Interviewer: The target is an antibiotic biosynthesis monooxygenase from Protofrankia: MSASSTFRIVLTQQITPGREREFEETWLQVAPDAAKQPGNLGAWLVRSTDDPSTYYIFGEWANEQAYQEFQRNPEHLEHRKRLHALRTSFSAAAGTVVAHLPGVDARTYAEQAG

The starting binder is this nanobody: EVQLVESGGGLVQPGGSLRLSCTTSTSGYIVEDTGWYRQAPGKQRELVASITLDGYTIYADSMKGRFTISRDNARNTVFLEMNNLTTEDTAVYYCNAYVRLRRTRYREYWGQGTQVTVSS

Where does it sit?

Designer: Across a helical face and a neighbouring strand. Numbering sequentially along each chain, binder D33 in CDR1 pairs with target R80 and K81, CDR2 covers target P74 to K81, and CDR3 reaches from target E64 to F90. All structures and outcomes here are computed, with no experimental check.

Interviewer: What happens with the binder mutations D33->E, Y56->S and R105->T?

Designer: They are expected to hurt badly. D33 forms salt bridges with target R80 and K81, Y56 lies against target P74 and hydrogen-bonds to E78, and R105 grazes target A92. The mutant cannot be placed reliably, so its contacts are unknown.

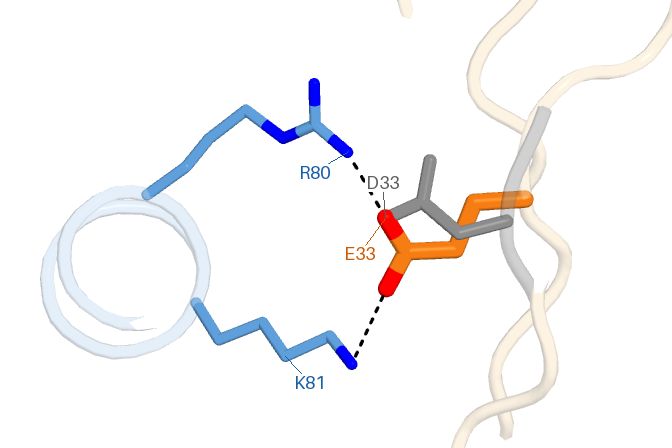
D33->E near target R80 and K81, with the old side chain gray, the new one orange and target residues blue. Dashes in these pictures mark polar contacts in a single prediction; some don't hold up in repeat predictions, and the text doesn't count them.

Interviewer: And Y98->V with R107->S, in CDR3?

Designer: That pair is expected to hurt greatly, leaving the binding position uncertain. R107 only skims target F90, but Y98 hydrogen-bonds to target Q71 and rests on R80 and F90. Valine plausibly lacks the reach to replace it.

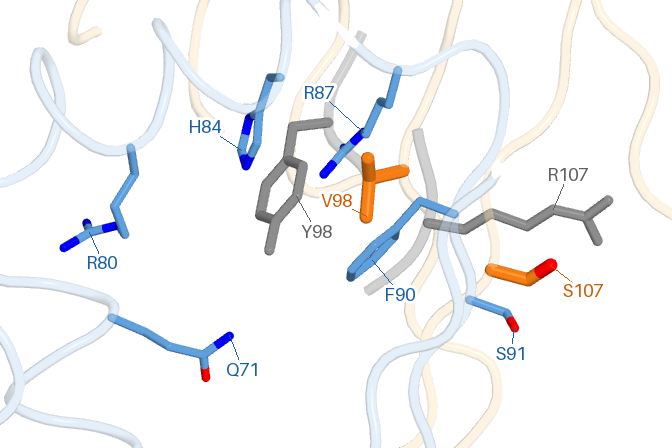
Y98->V and R107->S near target Q71, R80 and F90.

Interviewer: What about Y56->D and T104->R?

Designer: They should hurt severely, and no dependable pose emerges. Aspartate might be repelled by target E78, while arginine may crowd the spot where T104 meets target F7, E64 and Q68.

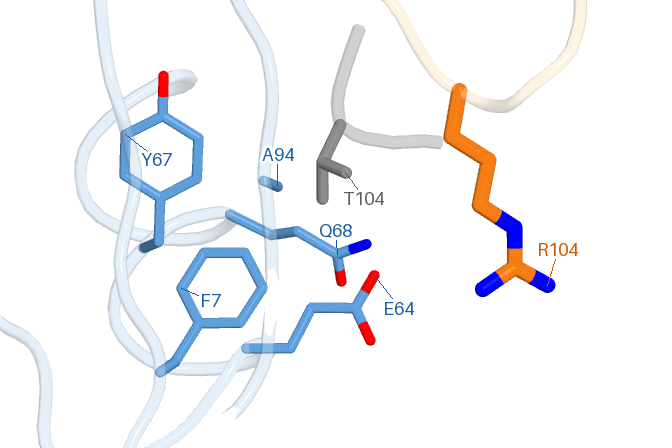
T104->R, laid onto the earlier pose, near target F7, E64 and Q68.

Interviewer: How do Y56->I, Y98->L and R103->Q fare?

Designer: This mutant is expected to hurt. Its placement is unclear, but it removes the hydroxyls suited to bonding with target E78 and Q71, along with the charge that pairs R103 with target E64.

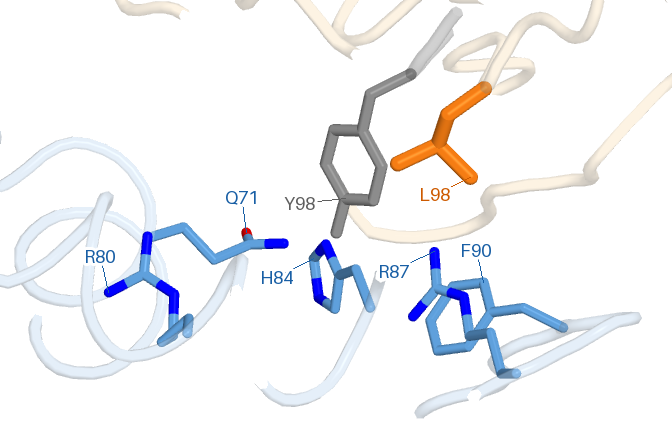
Y98->L near target Q71, R80 and F90.

Interviewer: And T52->F, R103->F and Y106->S?

Designer: Together they are expected to hurt heavily, with no trustworthy pose. T52 lightly touches target L77, and Y106 brushes target Q71 and the strand. Phenylalanine cannot keep R103's salt bridge to target E64, though the other size changes could matter too.

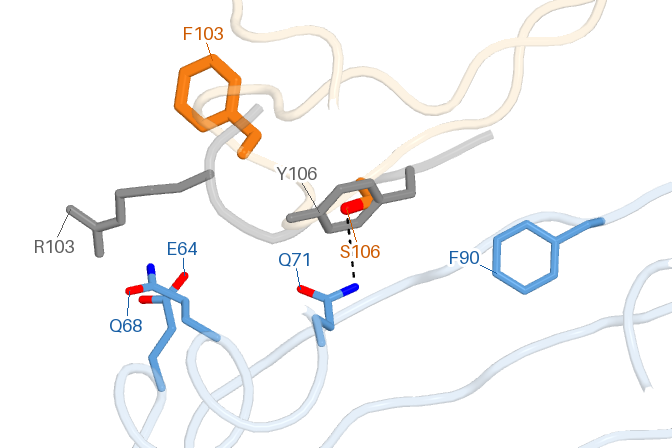
Y106->S and R103->F near target E64, Q68, Q71 and F90.

Interviewer: What do S50->G and E108->L do?

Designer: They are expected to help greatly, and this becomes the baseline. In CDR3, position 108 gives up a salt bridge to target R87; leucine lies against target H84 and F90 and makes a backbone hydrogen bond with F90. Those rings may prefer a nonpolar neighbour. In CDR2, glycine drops serine's hydrogen bond to target K81, while binder Y37 gains contact with that lysine. Either mutation could carry the gain.

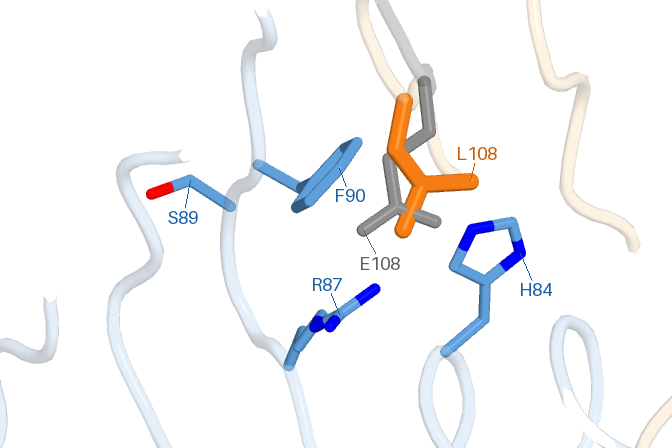
E108->L near target H84, R87 and F90.

Interviewer: From there, Y106->F and L108->M?

Designer: The pair is expected to help, and both join the baseline. Methionine keeps leucine's contacts and also reaches target R87 and S89, perhaps because its flexible chain follows the surface. F106 loses a hydrogen bond to target Q68 but retains backbone pairing with A92.

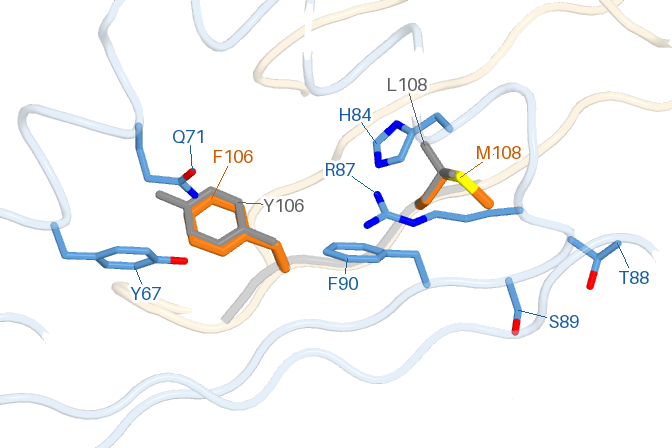
L108->M and Y106->F near target Y67, Q71, H84 and F90.

Interviewer: What about D33->E with M108->E?

Designer: That should hurt sharply, and the pose is unresolved. Glutamate returns a charge to the patch around target H84 and F90, while a longer acid at binder 33 may fit target R80 and K81 less well.

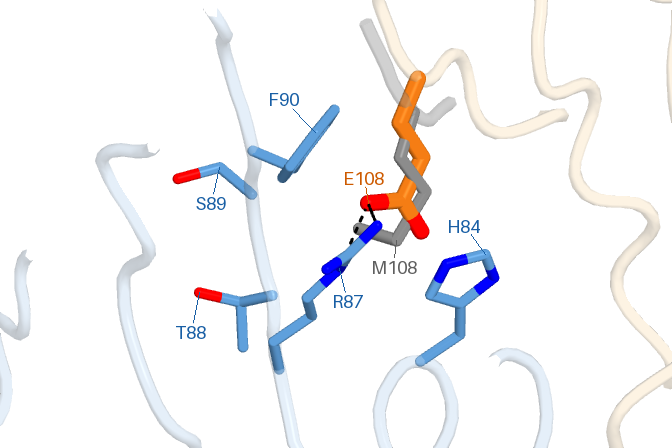
M108->E near target H84, R87 and F90.

Interviewer: And I58->V, Y98->V and R103->N?

Designer: These are expected to hurt a great deal. V58 loses target K81, V98 keeps only target H84, and N103 lets go of target E64 and Q68. The binder shifts and gains backbone bonds along the strand, apparently too little compensation for the shortened side chains.

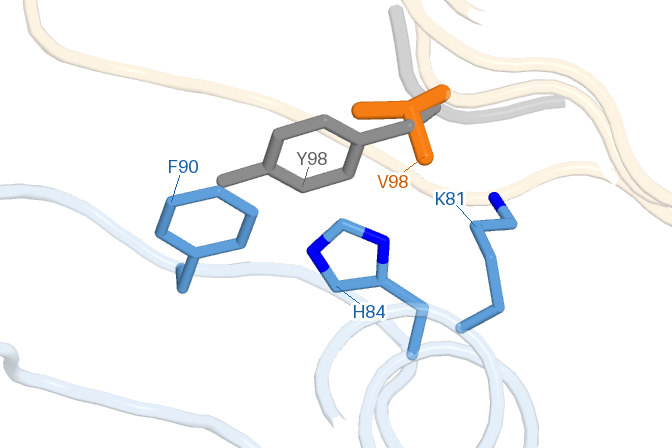
Y98->V near target K81, H84 and F90, with the old binder laid onto the new pose.

Interviewer: How about D33->N and R105->E?

Designer: The mutant is expected to hurt badly and has no reliable placement. Neutral asparagine cannot form salt bridges with target R80 and K81. That seems the likelier cause, since R105 merely grazes target A92 and A93, but its charge reversal may contribute.

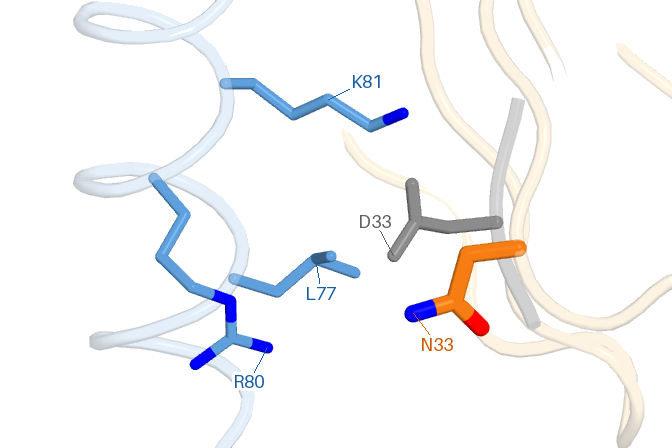
D33->N near target L77, R80 and K81.

Interviewer: What comes of G35->Q with M108->Y?

Designer: They should hurt considerably. G35 in CDR1 sits just within reach of target K81, and M108 fits against target H84 and F90. Both replacements add bulk, so crowding is possible, though there is no firm pose to show it.

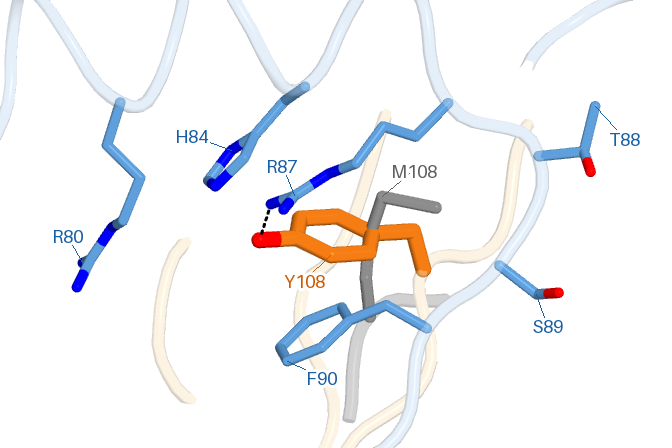
M108->Y near target H84, R87 and F90.

Interviewer: And G35->S, R100->V and R103->K?

Designer: This combination is expected to hurt greatly. S35 gains a hydrogen bond to target K81, but binder N96 loses bonds to target K81 and H84. K103 keeps the salt bridge to target E64 without arginine's packing or its backbone bond to Q68, and V100 loses a faint touch on target Q68. Preserving charge at 103 may not be enough.

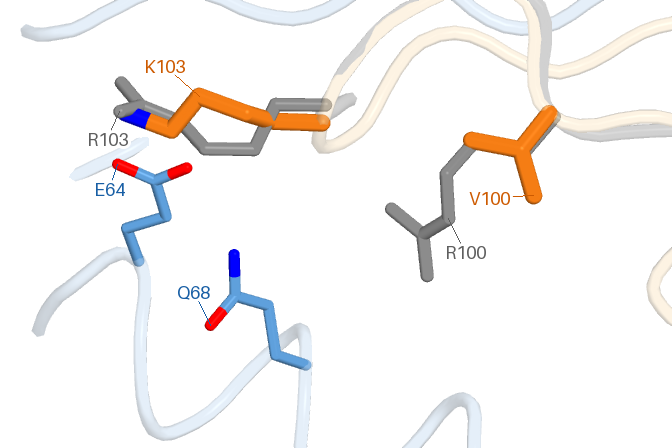
R103->K and R100->V near target E64 and Q68.

Interviewer: What about T104->Y and M108->D?

Designer: They are expected to hurt severely. Y104 adds hydrogen bonds to target E64 and Q68, and D108 forms a salt bridge with target R87. However, methionine's packing and backbone bond to target F90 vanish, and binder W110 loses contacts nearby. The new polar contacts seem unable to repay that.

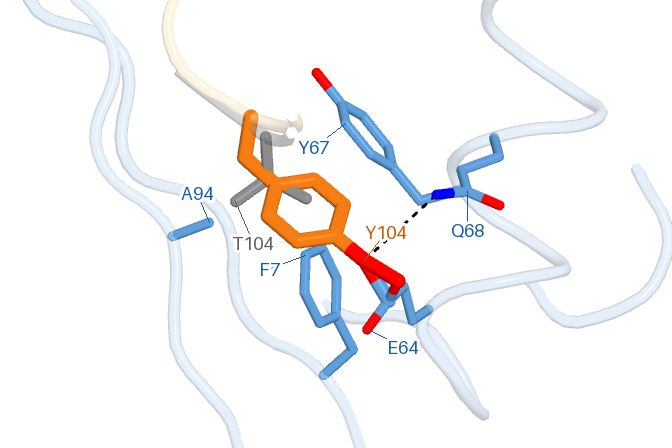
T104->Y near target F7, E64, Q68 and A94.

Interviewer: How does I58->L with Y98->N fare?

Designer: It is expected to hurt. L58 loses target K81, and N98 holds target H84 but releases Q71, R80 and F90. The pose shifts, as in the shifted V98 mutant, suggesting that tyrosine helps seat the binder, although both mutants also alter position 58.

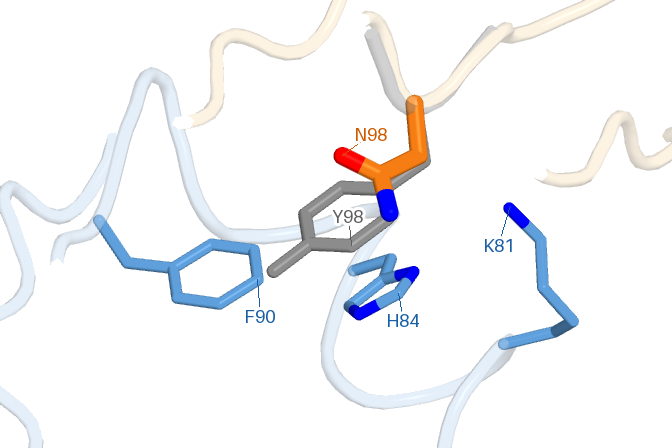
Y98->N near target K81, H84 and F90, with the old binder laid onto the new pose.

Interviewer: And G35->N, R105->L and M108->L?

Designer: They should make little difference, so the baseline stays. N35 hydrogen-bonds to target K81 as binder N96 loses such a bond. L105 gains target A93, while L108 gives up target R87 and S89 but keeps H84 and F90. Gains and losses may cancel.

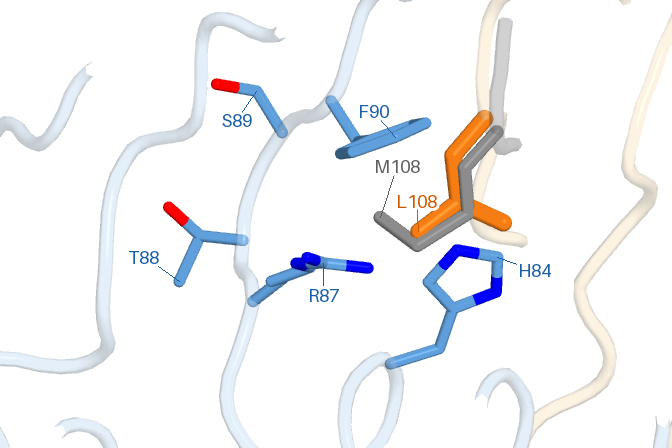
M108->L near target H84, R87, S89 and F90.

Interviewer: What do T52->L and Y56->I do in CDR2?

Designer: Those are expected to hurt. L52 still meets target L77, but I56 loses the ring's contacts with target P74 and L77. A broad aromatic face probably covers this helix better than a branched chain.

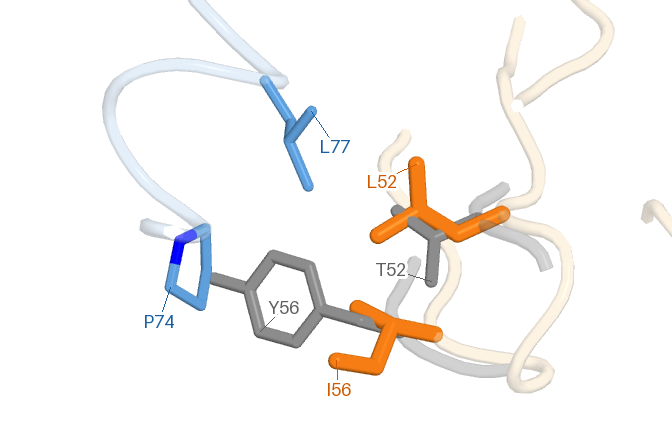
T52->L and Y56->I near target P74 and L77.

Interviewer: How about I58->M, F106->Y and R107->Y?

Designer: They are expected to help, and all enter the baseline. Y106 now lies against target Y67 and Q71 while keeping its backbone bond to A92. Y107 settles onto target S91, which arginine only brushes, and M58 keeps target L77 and E78 but loses K81. Broader aromatic packing may explain the gain, though no mutation is isolated.

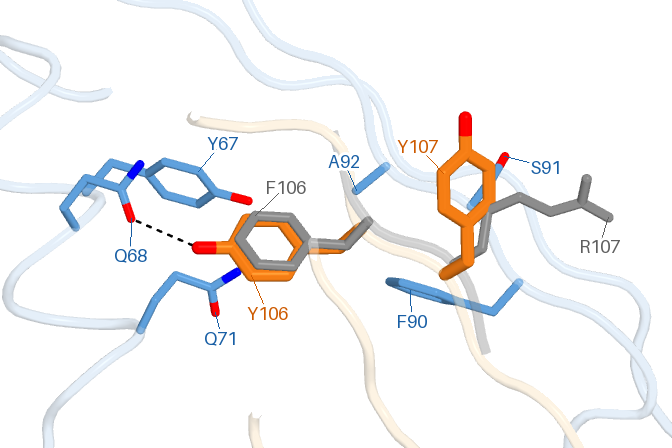
F106->Y and R107->Y near target Y67, Q71, S91 and A92.

Interviewer: And Y98->W with Y106->L?

Designer: That is expected to hurt heavily, with no convincing pose. Tryptophan may be too large between target R80, H84 and F90, and it lacks the hydroxyl for Q71. Leucine removes the ring beside target Y67.

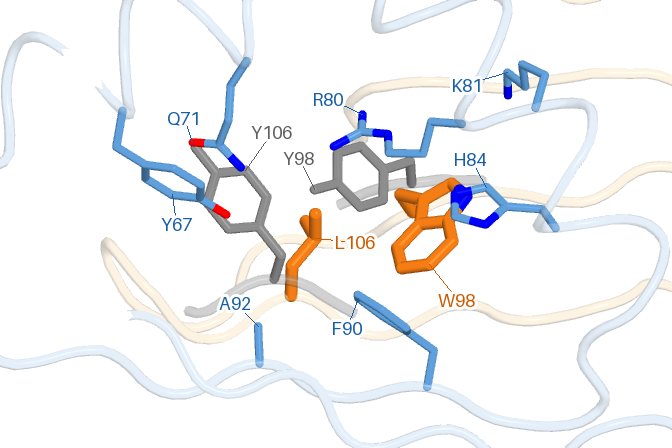
Y98->W and Y106->L near target Y67, Q71, H84 and F90.

Interviewer: What about D33->E, M58->I and Y107->R?

Designer: They should hurt greatly. E33 keeps the salt bridges to target R80 and K81, and I58 regains K81, but R107 loosens from target S91. Binder N96, Y106 and W110 also lose contacts. These changes do not fully explain so large a drop.

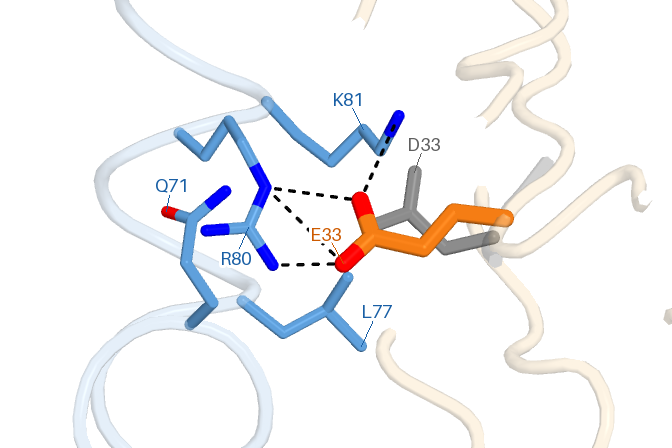
D33->E near target L77, R80 and K81.

Interviewer: Which design comes out best?

Designer: The baseline carrying S50->G, I58->M, R107->Y and E108->M, with tyrosine restored at 106. Its interface is confidently modelled, and together these mutations are expected to help greatly over the start. Its sequence is: EVQLVESGGGLVQPGGSLRLSCTTSTSGYIVEDTGWYRQAPGKQRELVAGITLDGYTMYADSMKGRFTISRDNARNTVFLEMNNLTTEDTAVYYCNAYVRLRRTRYYMYWGQGTQVTVSS

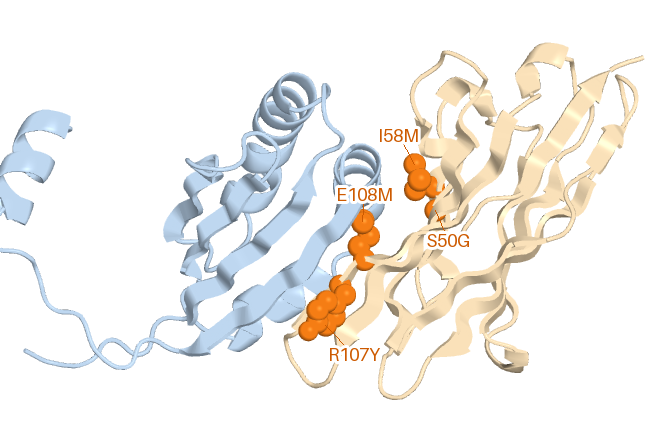
The final complex, with the target pale blue, the binder pale orange and side chains that differ from the start as orange spheres.

Interviewer: So what does this target want from a binder?

Designer: On the helical face, the predictions favor a short acid at binder 33 against target R80 and K81, tyrosine at 56 over target P74 and L77, tyrosine at 98 spanning target Q71 to F90, and arginine at 103 beside target E64. Along the strand, they favor methionine or leucine at binder 108 against target H84 and F90, and aromatic rings at 106 and 107 by target A92 and S91. Glycine at 50 and methionine at 58 accompany the gains.

They disfavor acids or tyrosine at binder 108, lengthening or neutralizing D33, and replacing Y56, Y98 or R103. Because the mutations come in groups, each preference is an inference, but a new polar contact appears to be a poor trade for established packing.